Interviewer: The target is a polymerase nucleotidyl transferase domain-containing protein from Gammaproteobacteria: MDQAALAKRIGEVLREVPGVGSAFLGGSHGRDEADPYSDVDVYVVVANADDVSDVLTRVSQVLQRIAPILFSKTLPNARTINCITDDWLRFDLTVVNGFELAFLTGGKVKPLFDELGLSEPLSKAKPSPSQPTPEALLDIVNEFIRVLGLSVVVQGRNVTS

The starting design is an 87-residue minibinder: MKESVVEFLFQIFFYFGTEEETQELYKLLYDPEEFDLEKLFKLVMGVFEEIAESQGDEELLKYLEKIKKLSPEEFFDNLEKFVERIQ

Predicted complex (target, then binder):
Amino acid sequence: MDQAALAKRIGEVLREVPGVGSAFLGGSHGRDEADPYSDVDVYVVVANADDVSDVLTRVSQVLQRIAPILFSKTLPNARTINCITDDWLRFDLTVVNGFELAFLTGGKVKPLFDELGLSEPLSKAKPSPSQPTPEALLDIVNEFIRVLGLSVVVQGRNVTS
Amino acid sequence: MKESVVEFLFQIFFYFGTEEETQELYKLLYDPEEFDLEKLFKLVMGVFEEIAESQGDEELLKYLEKIKKLSPEEFFDNLEKFVERIQ
Repeated sequence: MDQAALAKRIGEVLREVPGVGSAFLGGSHGRDEADPYSDVDVYVVVANADDVSDVLTRVSQVLQRIAPILFSKTLPNARTINCITDDWLRFDLTVVNGFELAFLTGGKVKPLFDELGLSEPLSKAKPSPSQPTPEALLDIVNEFIRVLGLSVVVQGRNVTS
Repeated sequence: MKESVVEFLFQIFFYFGTEEETQELYKLLYDPEEFDLEKLFKLVMGVFEEIAESQGDEELLKYLEKIKKLSPEEFFDNLEKFVERIQ
């Protein structure tokens, strides 16, 4: 299976999940910057903002309908499921409402389906620096820790000697 | 605190923090009666530790122990400079 087939299958399965109103590709796919090694980042948009927890549970129960799953993990935010297929494709499903989608992506998304009609309002969102994917944000946090940690070590050599 | 740093922290907490941690972040940043820079520092360091632990990265954990010895003011000054550099 390739990334395009995976994304299409994700859309087909998610369309059948109660409480899901729209689904969008984000990350490098949403920015038109994807390559063959990019993750497939999907935003699952709830029809009702109060349903996020229930929809996350329902989505977690249908992962095998998308693909044979080698590994899956719900992130601590209780919103994102990281998945790896048995042929080593990586995809993330993040459950959000429409406001959160706009905030997190800056409108740089591609619809898998859009029953909520969010595509037009999102196309009018102000361009800002794109919201990082969870993976890119993780790399930024790791870099900050290493840079700052190293600076403290260097200063500590000057102070504690 | 600059808006760019606040946005960065909410992005981190949205993906890597718990709902309770994110609500505490909001309270500390936006409730004048609850604002406390030392509590904010501890909260952010707690989430950074969770991130390092989830990756199994002992080197990051060791750096975090040294970073914890900074004053909250020093930490957030460095965070601000870093966030501005990557903008």

How does it sit?

Designer: Binder helices 3, 4 and 5 cover the target's largely hydrophobic helical stretch from Pro134 to Val153. Helix 1 lies against the start of that stretch, and its Phe14 reaches the target's Arg79, Thr94, Val96 and Leu104. All structures and binding outcomes here are computed, not measured.

Interviewer: What happens with the binder substitutions Gln11Met, Tyr63His and Leu64Asn?

Designer: Predicted binding is essentially unchanged, so the start remains the running best. Met11 trades a hydrogen bond to the target's Gln131 for contact with Phe103. In helix 4, His63 keeps tyrosine's partners and adds the target's Ile145, which Asn64 only grazes.

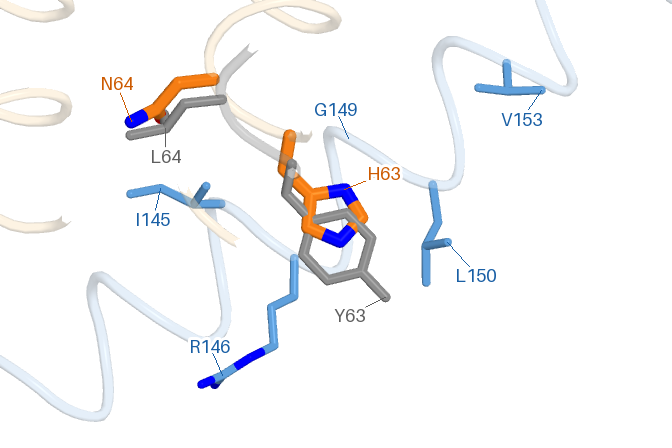
Tyr63His and Leu64Asn near the target's Ile145, Arg146 and Leu150, with old side chains gray, new ones orange and target residues blue. The close-ups each come from a single predicted structure, whose polar contacts are dashed; the text counts only contacts that most of the models share.

Interviewer: And Phe13Arg, Phe16Leu and Phe48Trp?

Designer: Computed binding goes down sharply, and no reliable placement emerges. Phe13 has no stable target contact, but Phe16 covers the target's Pro134, Leu137 and Leu138, and Phe48 covers Val141, Phe144 and Ile145. Resizing those side chains may spoil the fit, though no single substitution can be blamed.

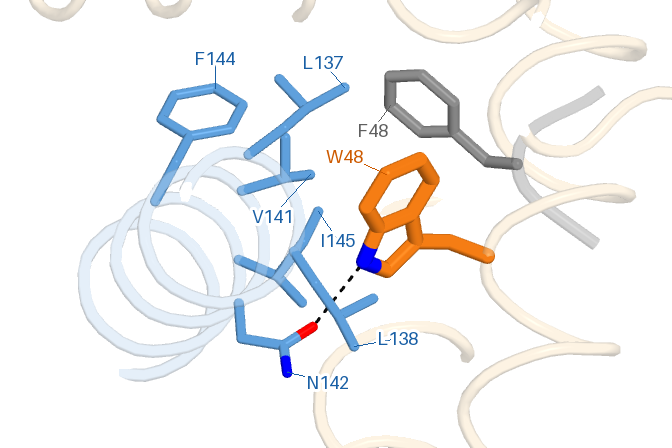
Phe48Trp beside the target's Val141, Phe144 and Ile145.

Interviewer: What about Glu7Tyr, Tyr15Trp and Glu19Gln?

Designer: Predicted binding is stronger, making this the running best. Unlike the glutamate, Tyr7 reaches the target's Phe103 and Ser128. Trp15 stays against Pro134 and touches the target's Asn77 without the former backbone hydrogen bond, while Gln19 brushes the target's Arg79. Extra aromatic surface on helix 1 plausibly helps.

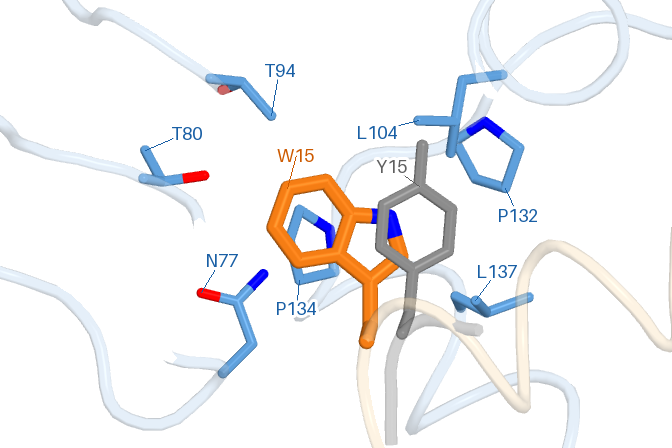
Tyr15Trp among the target's Asn77, Leu104 and Pro134.

Interviewer: How do Tyr7Met, Asn78Phe and Gln87Met fare?

Designer: Computed binding holds level, and none is kept. Phe78, in helix 5, adds the target's Phe144 and Val147 to its Leu148 contact. Met7 retains Phe103 but loses Ser128, and Met87 leaves Pro129, so gains and losses may cancel.

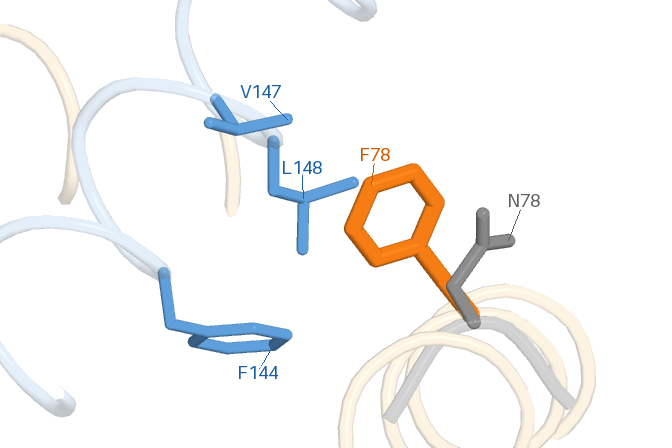
Asn78Phe against the target's Phe144, Val147 and Leu148.

Interviewer: And Ile51Val alone?

Designer: Predicted binding hardly moves, so isoleucine stays. It rests on the target's Val141, whereas the shorter valine only skims Leu138, Val141 and Asn142. That helix 3 contact apparently contributes little.

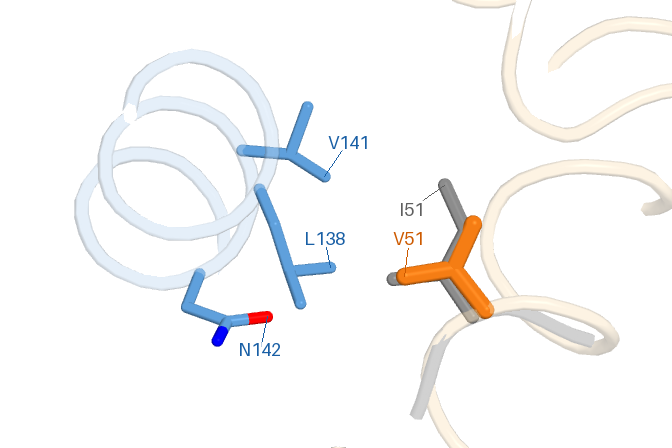
Ile51Val near the target's Leu138, Val141 and Asn142.

Interviewer: What comes of Phe48Tyr, Ile67Lys and Asn78Asp?

Designer: Computed binding is about the same, and the running best stands. Tyr48 keeps phenylalanine's partners. Lys67 gives up the target's Leu148 and Gly149 but hydrogen-bonds to the backbone of Phe144 and Val147, perhaps compensating. Asp78 loses Leu148 and scarcely meets Phe144.

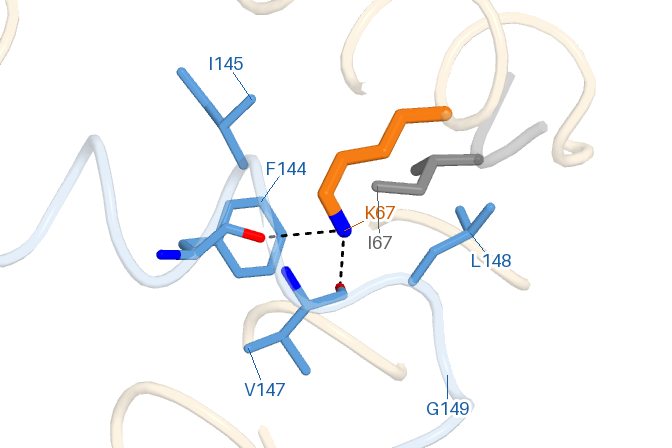
Ile67Lys beside the target's Phe144, Ile145, Val147 and Leu148.

Interviewer: How about Trp15Tyr, Tyr26Phe and Leu60Lys?

Designer: Predicted binding is weaker, so they are dropped. Tyr15 keeps Pro134 but loses the target's Asn77, while Phe26 adds Phe103 to its Phe99 contact. Lys60 loses the target's Arg146, and the salt bridge from binder Asp57 to that arginine disappears. A positive charge may be unwelcome there, though it is not tested alone.

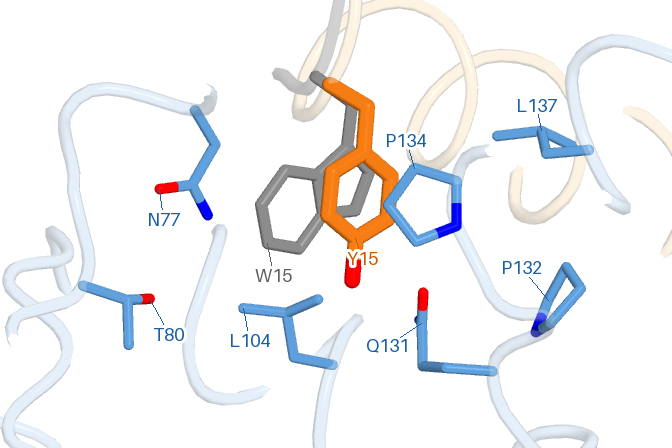
Trp15Tyr near the target's Asn77 and Pro134.

Interviewer: What does Gln87Asn do by itself?

Designer: Computed binding stays put, and the glutamine remains. Either amide at the binder's end touches the target's Pro129, so shortening it changes little.

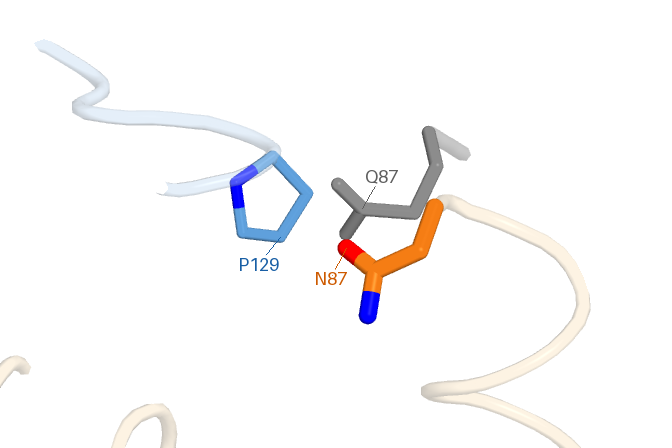
Gln87Asn next to the target's Pro129.

Interviewer: And Phe14Tyr, Gln55Met and Phe82Lys?

Designer: Computed binding goes down, and the variant is discarded. Phe14 nestles among the target's Arg79, Thr94, Val96, Glu100, Phe103 and Leu104, but Tyr14 keeps only Leu104, perhaps because its hydroxyl fits poorly. Met55 loses Leu138 and the hydrogen bond to Asn142. Lys82 gains a salt bridge with Glu143 but leaves Ile140. Any of these losses could matter.

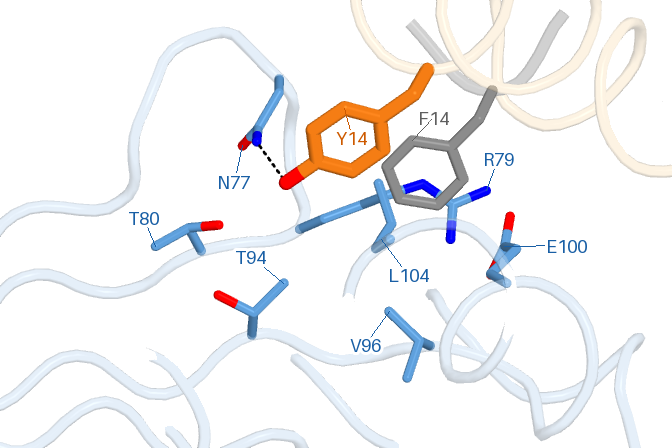
Phe14Tyr among the target's Arg79, Thr94, Val96 and Leu104.

Interviewer: What about Ile12Met, Phe14Pro and Leu60Tyr?

Designer: Predicted binding is far weaker, with no trustworthy model of the complex, so none is retained. Proline removes the Phe14 ring and could distort helix 1. The other two alter side chains facing the target's Leu137 and Val141, and Asn142, Ile145 and Arg146, so the cause is unresolved.

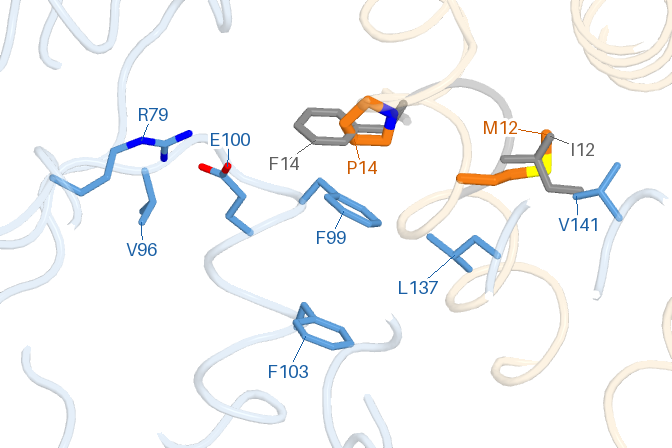
Phe14Pro and Ile12Met near the target's Val96, Phe103, Leu137 and Val141.

Interviewer: How do Trp15Met, Phe16Ser and Tyr63Ser turn out?

Designer: Computed binding goes down, leaving the running best in place. Ser16 abandons the target's Pro134, Leu137 and Leu138. Met15 takes over that patch, but binder Phe14 loses the target's Arg79 and Thr94. Ser63 reaches only Ile145 instead of Arg146, Gly149 and Leu150. The serines are probably too small and polar for these surfaces.

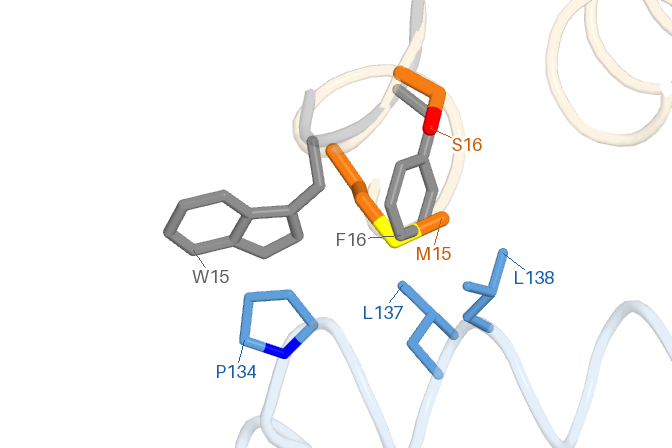
Trp15Met and Phe16Ser by the target's Pro134, Leu137 and Leu138, with the old binder laid onto the new pose.

Interviewer: And Thr22Leu alone?

Designer: Predicted binding is stronger, and this becomes the running best. In helix 2, threonine has no lasting target contact, and leucine only lightly meets the target's Arg79 and Glu100. That hardly explains the gain, although leucine's greater preference for helices might contribute.

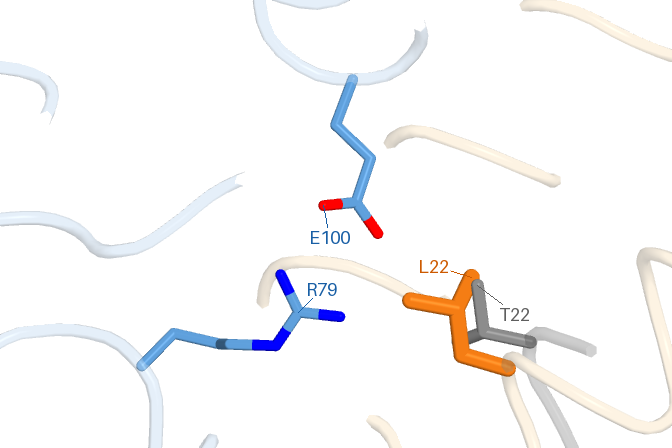
Thr22Leu near the target's Arg79 and Glu100.

Interviewer: What follows from Ile12Val, Leu60Asn and Gln87Asn?

Designer: Computed binding goes up, and all three enter the running best. Val12 keeps the target's Leu137 and Val141. Asn60 stays against Ile145 and hydrogen-bonds to the Asn142 backbone, which leucine's side chain cannot do. Asn87 meets Pro129 and bonds to the Ser130 backbone. The new bonds may help, though Gln87Asn alone makes no difference in the earlier variant.

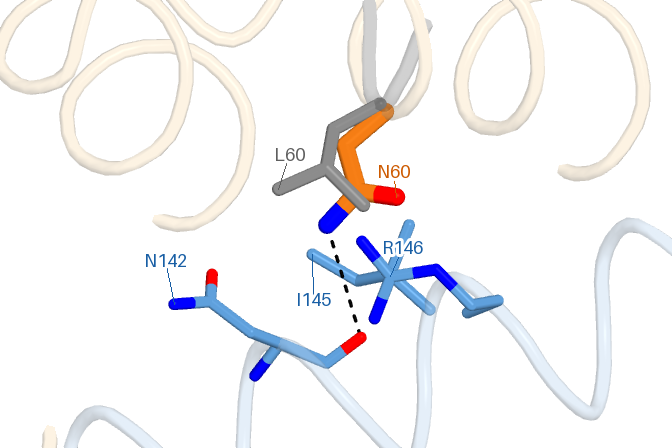
Leu60Asn beside the target's Asn142, Ile145 and Arg146.

Interviewer: How about Tyr7Gln, Phe48Tyr and Phe75Met?

Designer: Predicted binding is much the same, so none carries forward. Gln7 replaces ring contacts with hydrogen bonds to the target's Ser128 and Phe103 backbone. Tyr48 again preserves phenylalanine's contacts, and Met75 keeps Phe144 but loses Leu148.

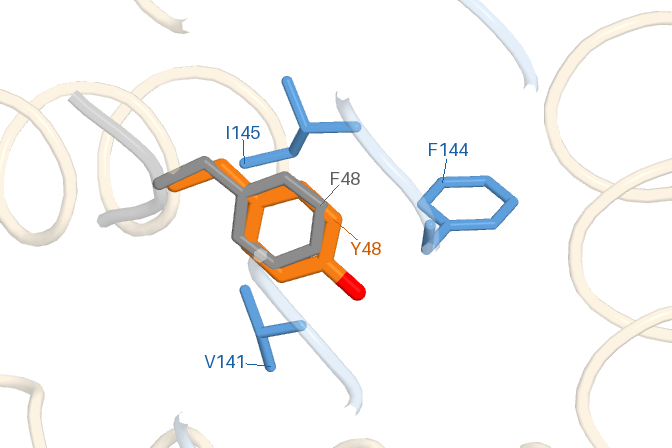
Phe48Tyr against the target's Val141, Phe144 and Ile145.

Interviewer: And Gln11Met, Gln19Glu and Tyr63Leu?

Designer: Computed binding goes up, giving a new running best. Met11 exchanges a hydrogen bond to the target's Ser130 backbone for nonpolar contact with Leu104, Pro132 and Leu137. The restored Glu19 gives up hydrogen bonds to the target's Asn77 and Arg79 for a salt bridge with Arg79. Leu63 keeps tyrosine's partners, and binder Tyr26 gains a hydrogen bond to Glu100. Met11 suits its surroundings, but it also appears in an earlier neutral variant, so credit stays with the group.

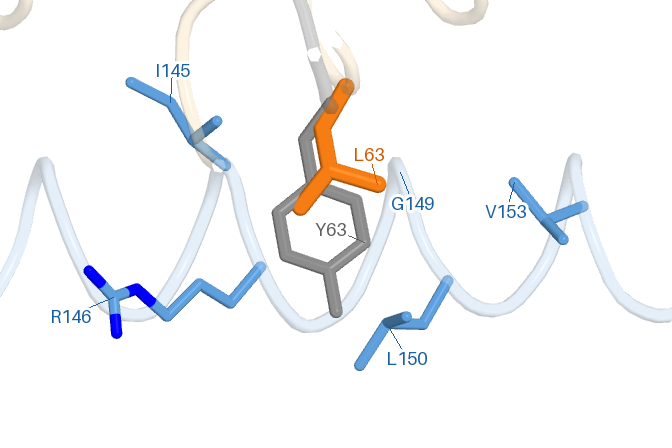
Tyr63Leu against the target's Arg146, Gly149 and Leu150.

Interviewer: What about Phe10Tyr, Met11Gln and Leu37Glu?

Designer: Predicted binding is much weaker, and they are set aside. Tyr10 gains the target's Phe99 and a hydrogen bond to Glu100 but leaves Leu104, while binder Tyr26 loses Glu100. Gln11 only grazes methionine's partners. Position 37 has no steady target contact either way, so glutamate there might instead disturb the binder's fold.

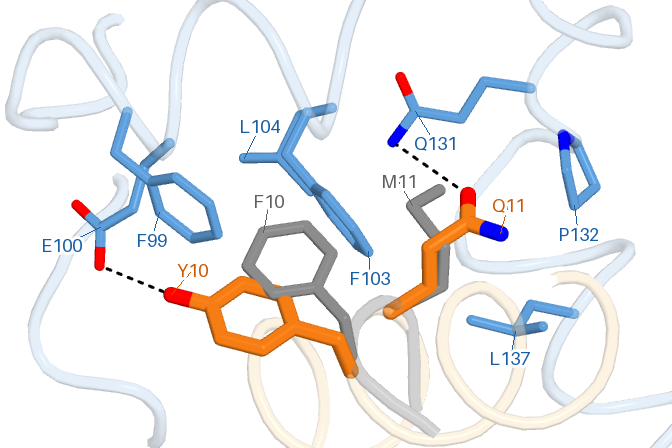
Phe10Tyr and Met11Gln near the target's Glu100, Leu104, Pro132 and Leu137.

Interviewer: Which design is best overall?

Designer: The one carrying Glu7Tyr, Gln11Met, Ile12Val, Tyr15Trp, Thr22Leu, Leu60Asn, Tyr63Leu and Gln87Asn. Its predicted binding is far stronger than the start's, and its interface is confidently modelled.

Its sequence is: MKESVVYFLFMVFFWFGTEEELQELYKLLYDPEEFDLEKLFKLVMGVFEEIAESQGDEENLKLLEKIKKLSPEEFFDNLEKFVERIN

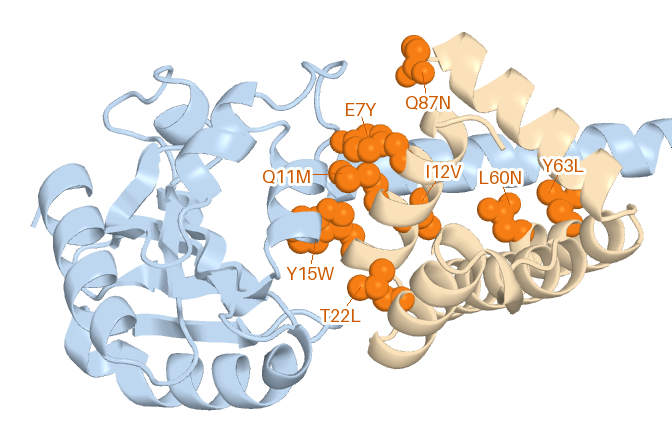
The final complex, with the target pale blue, the binder pale orange and side chains that differ from the start as orange spheres.

Interviewer: What does this target want from a binder?

Designer: The predictions favor a broad hydrophobic face on helix 1. That means phenylalanine at 14 by the target's Val96 and Leu104, aromatics at 8, 10, 15 and 16, and aliphatic side chains at 11 and 12 around the target's Leu137. Binder Phe48, Leu63, Ile67, Phe75 and Phe82 cover the target from Ile140 to Leu150, with tyrosine tolerated at 48. Leucine is favored over threonine at 22.

Polar groups fit where they have partners: binder Glu19 with the target's Arg79, Tyr26 with Glu100, Gln55 with Asn142 and Asp57 with Arg146. A small amide also suits position 60.

With the caution that these come from combined substitutions, the predictions argue against replacing Phe14, shrinking Phe16, or putting tryptophan at 48, lysine at 60 or glutamate at 37.